# Designing a minibinder for an OmpR family response regulator

A binder at this site must cover a small greasy patch ringed by charges. Burying the patch sheds ordered water, but any charged group buried with it needs a new partner. The target is a DNA-binding OmpR family response regulator from Salinibacter ruber, possibly just one domain of it.

Target sequence: MNDTQARILLIEGNEVHARATRNCLEKWHDVVLSSSVEEALDRFVPSDFDLLIIDWRLPGESGLSFAHDLQEGLGGEDLPIMMQTSEDRAKYVREAVEAGVDDYVVKPVRCETLRERVALLLEPSPACPQIAL

Starting binder, 88 residues: REKFKEIRKFLLELVLLFGVDGNPEGYRAFRKLFREFGRIVNRPDVPEEEREEELKELFKRNNDDFEEAVADNKEYRKLFKSILKKLE

Every structure here, and every gain, loss or tie, is a computed estimate, not a measurement. The binder's first helix lies against target Ala90, Val93 and Val97, while its second meets target Asp103, Glu116 and Glu123. Each round edits the best design so far. Edited residues always belong to the binder, and the residues they contact belong to the target.

Round 1. Leu12Val shortens a side chain resting on Val97, Tyr27Asn removes a ring that lies against Arg117 and hydrogen-bonds to Asp103, and Arg39Met changes a contact with Pro126. The variant ranks far lower, with no reliable placement on the target. Shrinking side chains on both helices may leave too little buried surface.

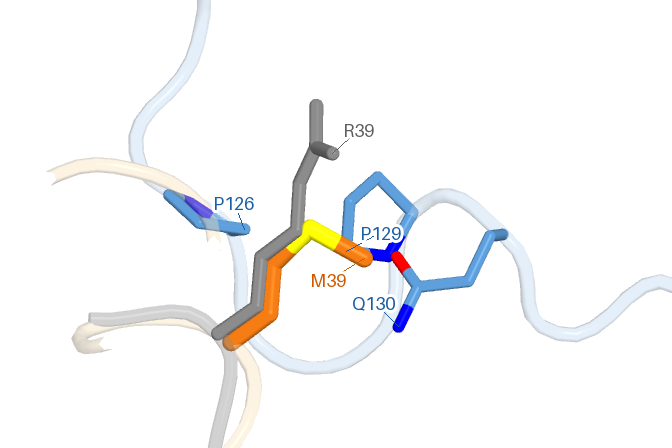
Arg39Met, overlaid on the earlier pose near Pro126, Pro129 and Gln130, with the old side chain gray, the new one orange and target residues blue. Each close-up shows one of several predicted models, with close polar atoms joined by dashes; the text follows the consensus of the predictions, so the two can differ.

Round 2. Leu17Phe enlarges the contact with Ala90 and Val93, and Tyr27Phe deletes the hydroxyl facing Asp103. Arg28Lys and Arg35Tyr alter the salt-bridge partners of Glu116 and Glu123. A large predicted loss follows, and the binding mode is uncertain. Lost polar pairings are a plausible cause.

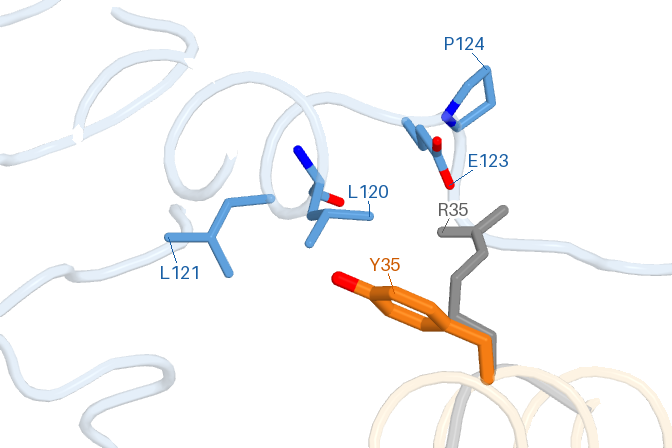
Arg35Tyr, overlaid on the earlier pose near Leu120, Glu123 and Pro124.

Round 3. Arg8His replaces the salt-bridge partner of Asp102, Leu17Lys puts a charge against Ala90 and Val93, and Tyr27Trp enlarges the ring beside Asp103. This scores far below the start and yields no trustworthy pose. Burying lysine in a nonpolar patch is costly, which may contribute.

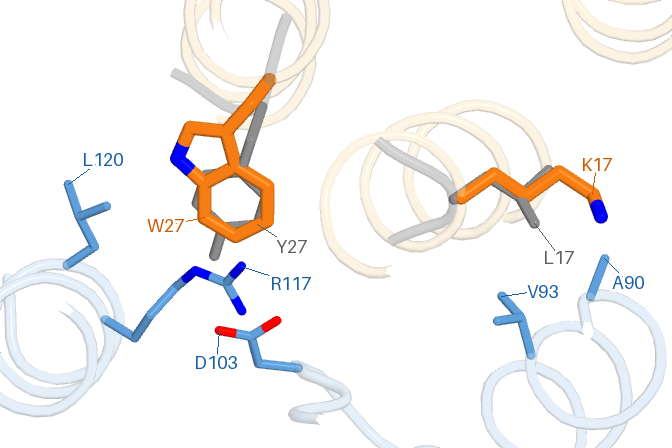
Tyr27Trp and Leu17Lys, overlaid on the earlier pose near Ala90, Val93, Asp103 and Arg117.

Round 4. Arg28Tyr gives up the salt bridge to Glu116, while Glu25Gly and Glu53Arg change residues with no lasting target contact. The design ranks higher and becomes the best design so far. Tyr28 hydrogen-bonds to Glu116 and lies against Leu120, so it plausibly adds burial while keeping a polar partner. Binder Phe4 and Lys5 also reach Ile131 in the target's tail. No edit can take sole credit.

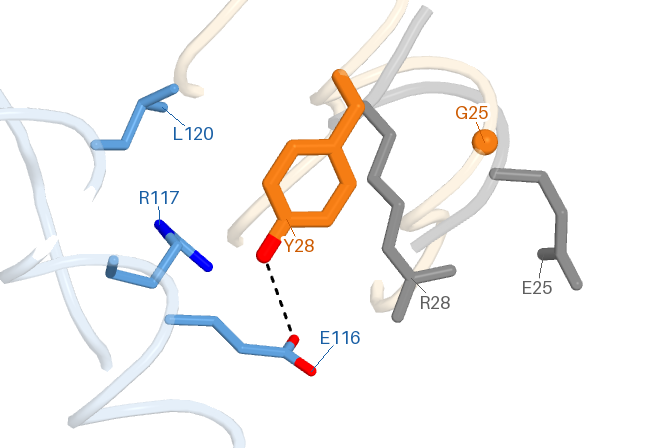
Arg28Tyr and Glu25Gly, with target Glu116, Arg117 and Leu120.

Round 5. Leu16Ile reshapes a side chain touching Val93, Asp103 and Tyr104. Glu54Arg and Glu75Leu fall outside the interface. The ranking is essentially unchanged, and the edits are not kept. Ile16 meets the same neighbors and Leu75 only grazes Ala90, suggesting that either isomer fits position 16.

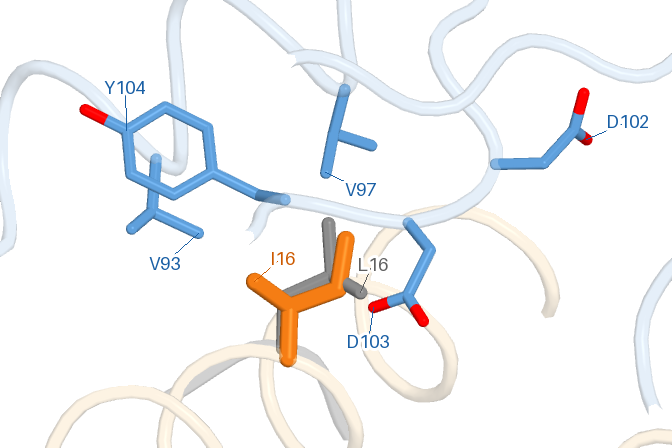
Leu16Ile, with target Val93, Asp103 and Tyr104.

Round 6. Phe4Tyr and Phe37Arg change residues touching Ile131, and Leu12Phe adds bulk against Val97 and Cys128. Arg31Thr removes a salt bridge to Asp103, backbone hydrogen bonds to Asp102 and Ala127, and contact with Leu120. The set is computed to be strongly unfavorable, without a dependable pose. Crowding at position 12 is one possible cause.

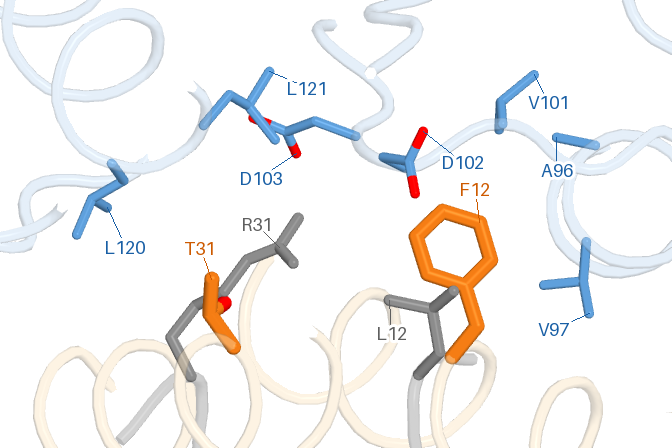
Leu12Phe and Arg31Thr, with target Val97, Asp102, Asp103 and Leu120.

Round 7. Arg8Gln neutralizes the partner of Asp102, Leu12Arg brings a charge to Val97, and Gly38Ala adds a methyl where the binder brushes Pro129. The variant scores far below the best design so far and finds no convincing placement. Position 12 may need leucine's particular nonpolar shape, though it has never changed alone.

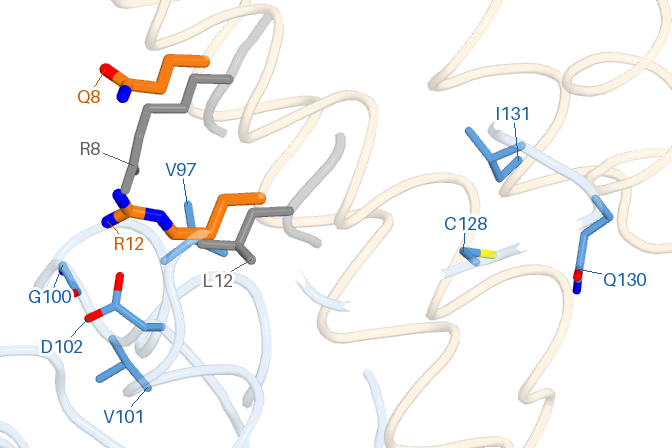
Leu12Arg and Arg8Gln, with target Val97, Asp102 and Cys128.

Round 8. Leu16Tyr, against Val93 and Tyr104, and Gly19Trp, just within reach of Arg117, both add rings. Arg31Met removes the charge facing Asp103, and Phe34Ser removes a ring resting on Cys128 and Pro129. The predicted loss is large and the pose unresolved. The new rings may hold the first helix off the surface.

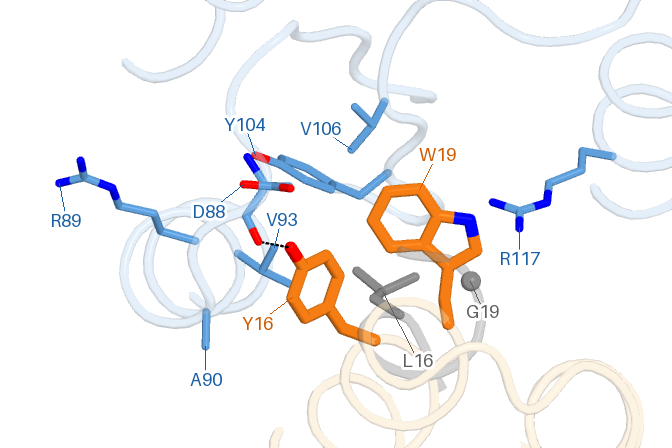
Leu16Tyr and Gly19Trp, with target Val93, Tyr104 and Arg117.

Round 9. Arg1Ser and Lys5Asp change contacts with Leu133 and Ile131. Leu16Ile returns beside Val93, and Arg31His replaces the partner of Asp102 and Asp103. The result is a computed tie, and nothing carries forward. Ile16 keeps its neighbors, His31 retains only Leu120, and several tail contacts vanish. Neither those contacts nor the salt bridge from position 31 appears essential.

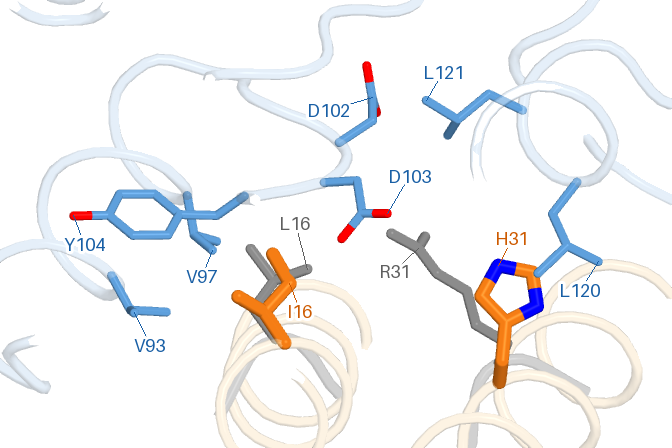
Leu16Ile and Arg31His, with target Val93, Asp103 and Leu120.

Round 10. Glu13Phe removes a salt bridge to Arg94, Phe34Lys replaces the ring on Cys128 and Pro129, and Arg51Lys lies away from the target. The design ranks far lower. Phe13 touches Val93, Arg94 and Val97, but the pose shifts, Lys34 finds no partner and tail contacts loosen. The bulky ring may displace the helix, or the lysine may be responsible.

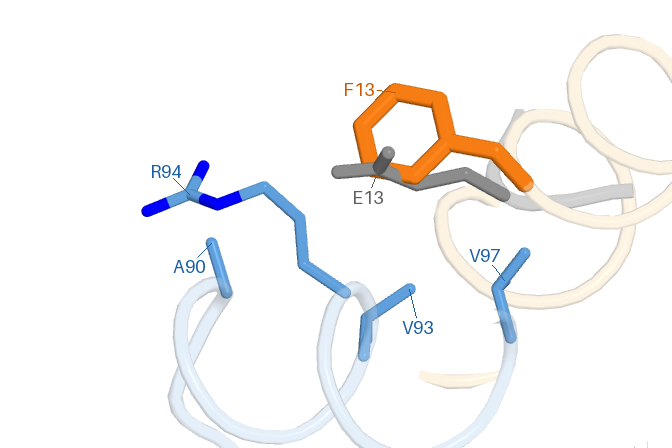
Glu13Phe, with target Val93, Arg94 and Val97.

Round 11. Val20Ile extends a side chain on Tyr104 and Val106, and Tyr28Asp replaces the ring at Glu116 and Leu120. Phe34Met and Val41Ala alter contacts with Pro129 and Ile131, respectively. A large predicted loss results. Ile20 touches Asp88 and Tyr104, while the other new residues make no lasting contact. Asp28 is a likely culprit, since it gives up burial and should repel Glu116.

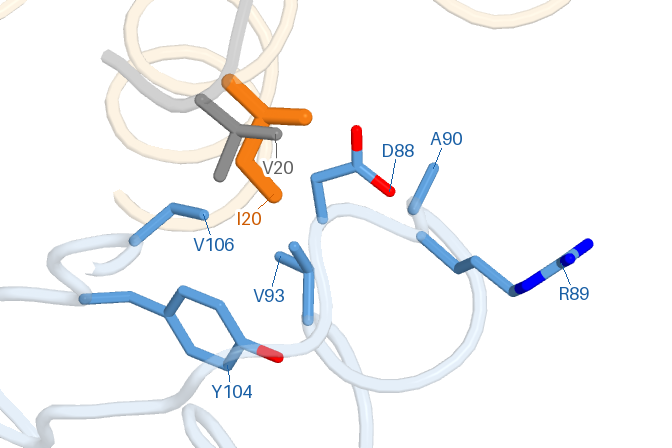
Val20Ile, with target Asp88, Tyr104 and Val106.

Round 12. Glu13Tyr replaces the partner of Arg94, Tyr27Val strips the ring from Asp103, Arg117 and Leu120, and Gly38Ala returns near Pro129. This scores far below the best design so far, with no credible pose. Valine can neither hydrogen-bond through its side chain nor span that surface, and a ring at position 13 again accompanies a loss.

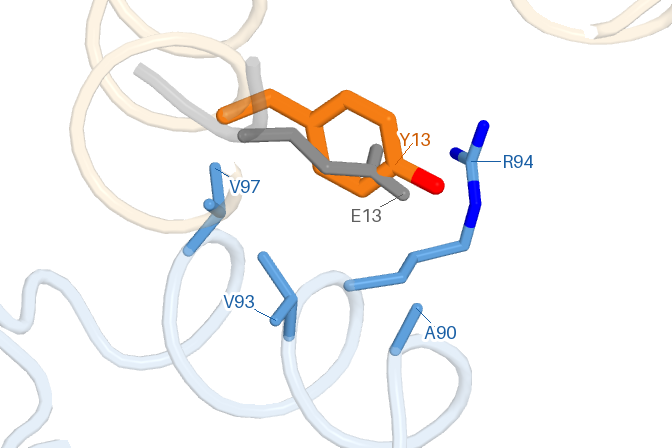
Glu13Tyr, with target Val93, Arg94 and Val97.

Round 13. Lys5Met changes a contact with Ile131, Lys9Arg alters the partner of Val97 and Glu98, and Phe34Tyr adds a hydroxyl near Cys128 and Pro129. The effect is computed to be about neutral, so the edits are dropped. Arg9 keeps only Val97, while Met5 and Tyr34 lose touch with the target. The tail again seems dispensable.

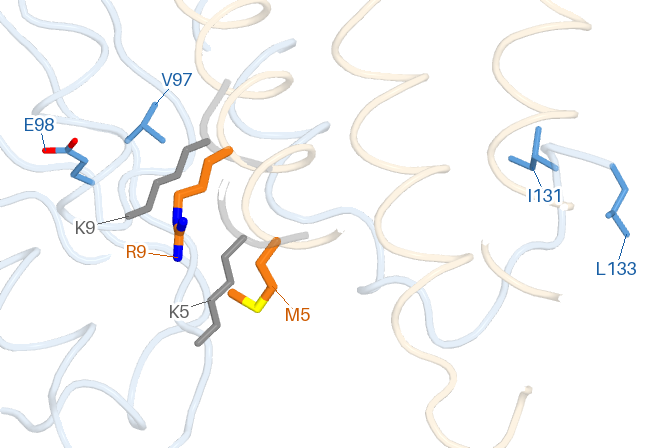
Lys9Arg and Lys5Met, with target Val97, Glu98 and Ile131.

Round 14. Leu17Trp, on Ala90 and Val93, and Tyr27Trp, on Asp103 and Arg117, both add bulk. Phe34Val shrinks the contact with Cys128 and Pro129. The variant ranks far lower and cannot be placed reliably. Every replacement of Tyr27 has shared this outcome, suggesting that both its size and its hydroxyl matter, although other edits always came along.

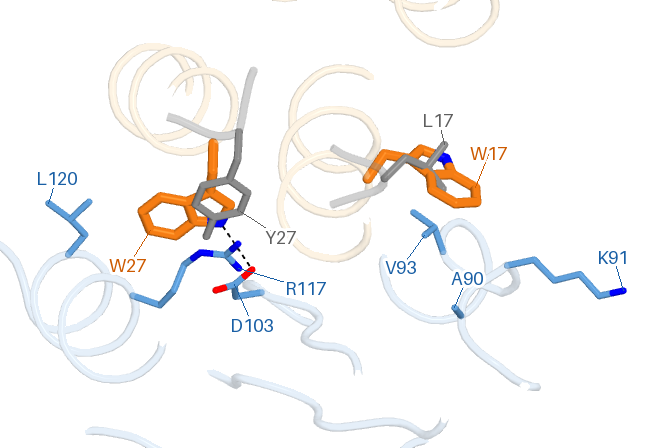
Tyr27Trp and Leu17Trp, with target Ala90, Val93, Asp103 and Arg117.

Round 15. Glu13Ile gives up the salt bridge to Arg94, and Val20Ile enlarges the contact with Tyr104 and Val106. Glu54Arg and Tyr76Lys change residues off the interface. This is a predicted gain, and all four edits carry forward. Ile13 lies against Arg94 and Val97, Ile20 adds Arg89 and Val93, and binder Glu75 now pairs with Arg94. The isoleucines plausibly extend the nonpolar seal without a ring's bulk, while the target's charge stays satisfied. Val20Ile also appeared in round 11, so its companions evidently matter.

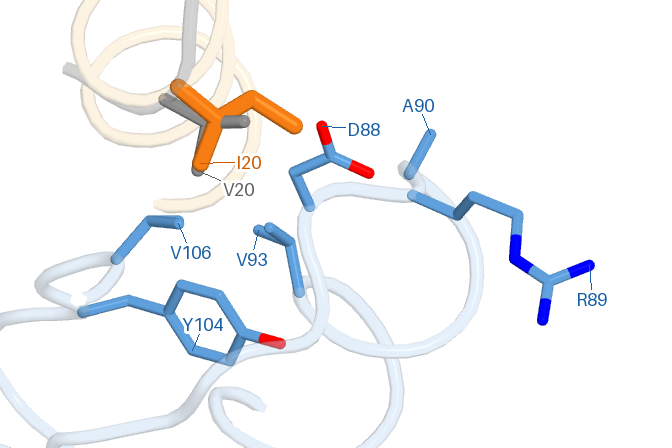
Val20Ile, with target Arg89, Val93, Tyr104 and Val106.

Round 16. Leu12Phe, on Val97, and Leu17Met, on Ala90 and Val93, reshape the nonpolar face. Arg35Tyr removes bonds to Glu123 and the Pro124 backbone, and Glu75Asp shortens the partner of Arg94. The combination is computed to be highly unfavorable and leaves the pose in doubt. Phe12 and Tyr35 both appeared in earlier losses, so either may contribute.

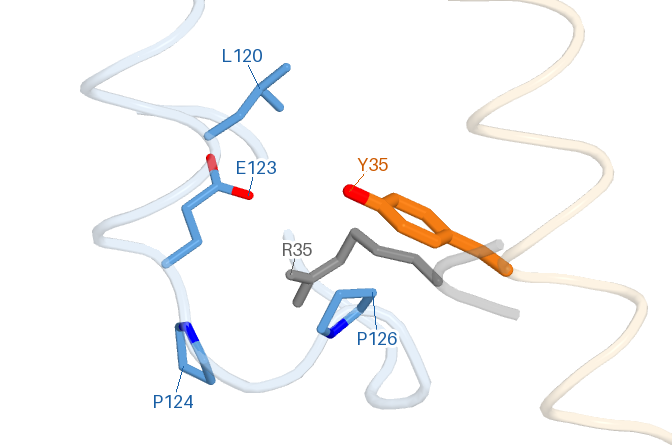
Arg35Tyr, with target Glu123, Pro124 and Pro126.

Round 17. Ile20Leu moves a branch point over Arg89, Val93, Tyr104 and Val106. Tyr28Phe removes the hydroxyl bonded to Glu116, and Arg35Leu removes the charge paired with Glu123. The design scores far below the best design so far. Leu20 loses Val93 and Val106 while gaining Asp88, Phe28 stays against Glu116 and Leu120, and Leu35 merely skims Glu123 and Pro126. Leaving both glutamates unpaired probably compounds a poorer fit at position 20.

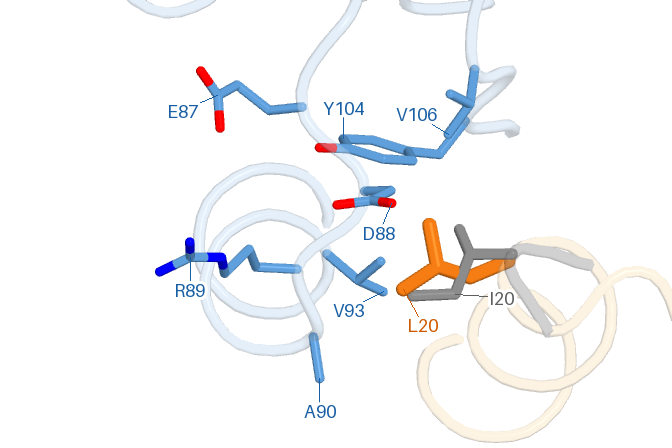
Ile20Leu, with target Asp88, Val93, Tyr104 and Val106.

Round 18. Lys5Asp, Phe18Leu and Leu55Ala all change residues that have no lasting target contact in the current design. The variant ranks lower. The new residues also stay clear of the target, but binder Ile20 loses Val93. Contacts explain little here, though smaller side chains might loosen the binder's own core.

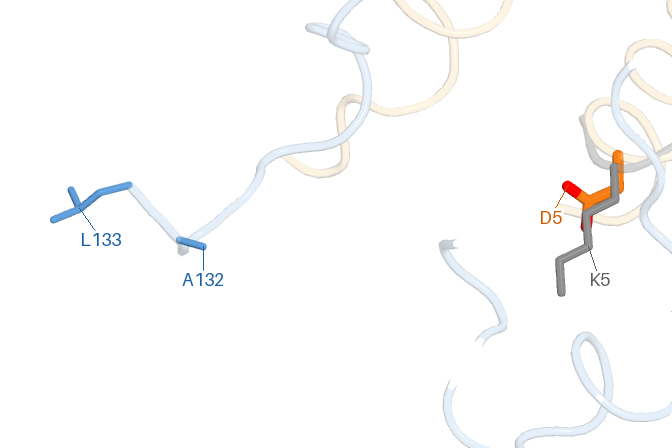
Lys5Asp, with target Ala132 and Leu133.

Round 19. Lys9Ala removes a salt bridge to Glu98, Leu17Phe enlarges the contact with Ala90 and Val93, and Arg39Val shortens the residue on Pro126. The outcome is a predicted loss. Phe17 and Val39 keep their neighbors, whereas Ala9 only brushes Val97. The ring may fit less well, and the missing bridge may contribute, although round 13 lost it without clear cost.

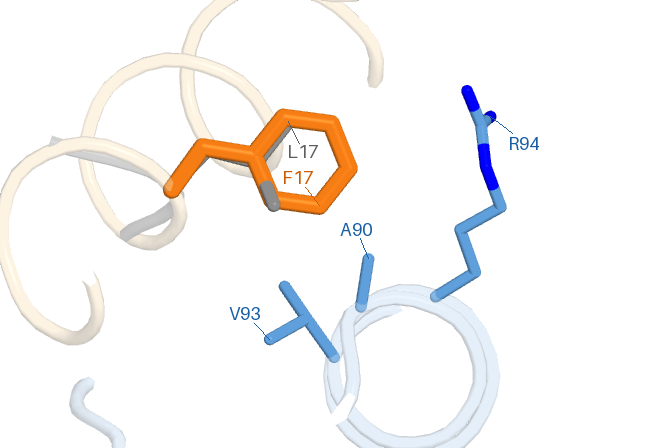
Leu17Phe, with target Ala90, Val93 and Arg94.

The best design overall comes from round 15. It combines Glu25Gly, Arg28Tyr and Glu53Arg with Glu13Ile, Val20Ile, Glu54Arg and Tyr76Lys, ranks far higher than the start, and has a confidently predicted interface.

Final binder: REKFKEIRKFLLILVLLFGIDGNPGGYYAFRKLFREFGRIVNRPDVPEEERERRLKELFKRNNDDFEEAVADNKEKRKLFKSILKKLE

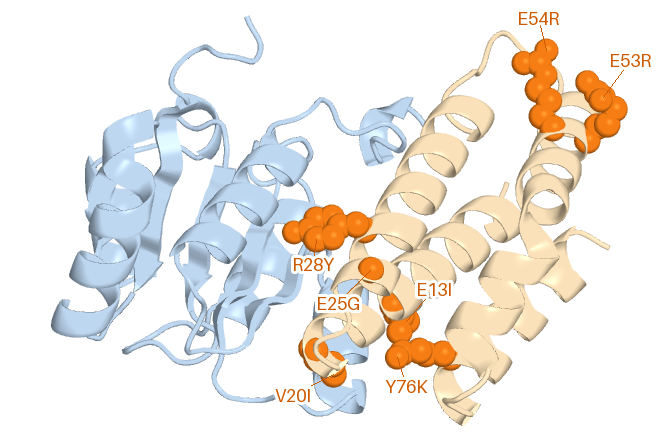
The final complex, with the target pale blue, the binder pale orange and side chains that differ from the start as orange spheres.

The predictions favor medium-sized aliphatic side chains on the binder's first helix: Leu12, Ile13, leucine or isoleucine at 16, Leu17 and Ile20, covering target Ala90, Val93, Val97, Tyr104 and Val106. On the second helix they favor Tyr27 and Tyr28, whose rings bury surface while their hydroxyls pair with target Asp103 and Glu116, and Arg35 facing target Glu123. Binder Glu75 offers target Arg94 a partner, whereas the salt bridges from binder positions 9 and 31 and contacts with the target's far tail look negotiable.

Because edits came in groups, these preferences remain inferences. The predictions argue against rings or charges amid the first helix's nonpolar contacts, replacing Tyr27, placing an acid opposite target Glu116, leaving the target's Glu116 and Glu123 unpaired, and trimming large nonpolar residues that may support the binder's fold.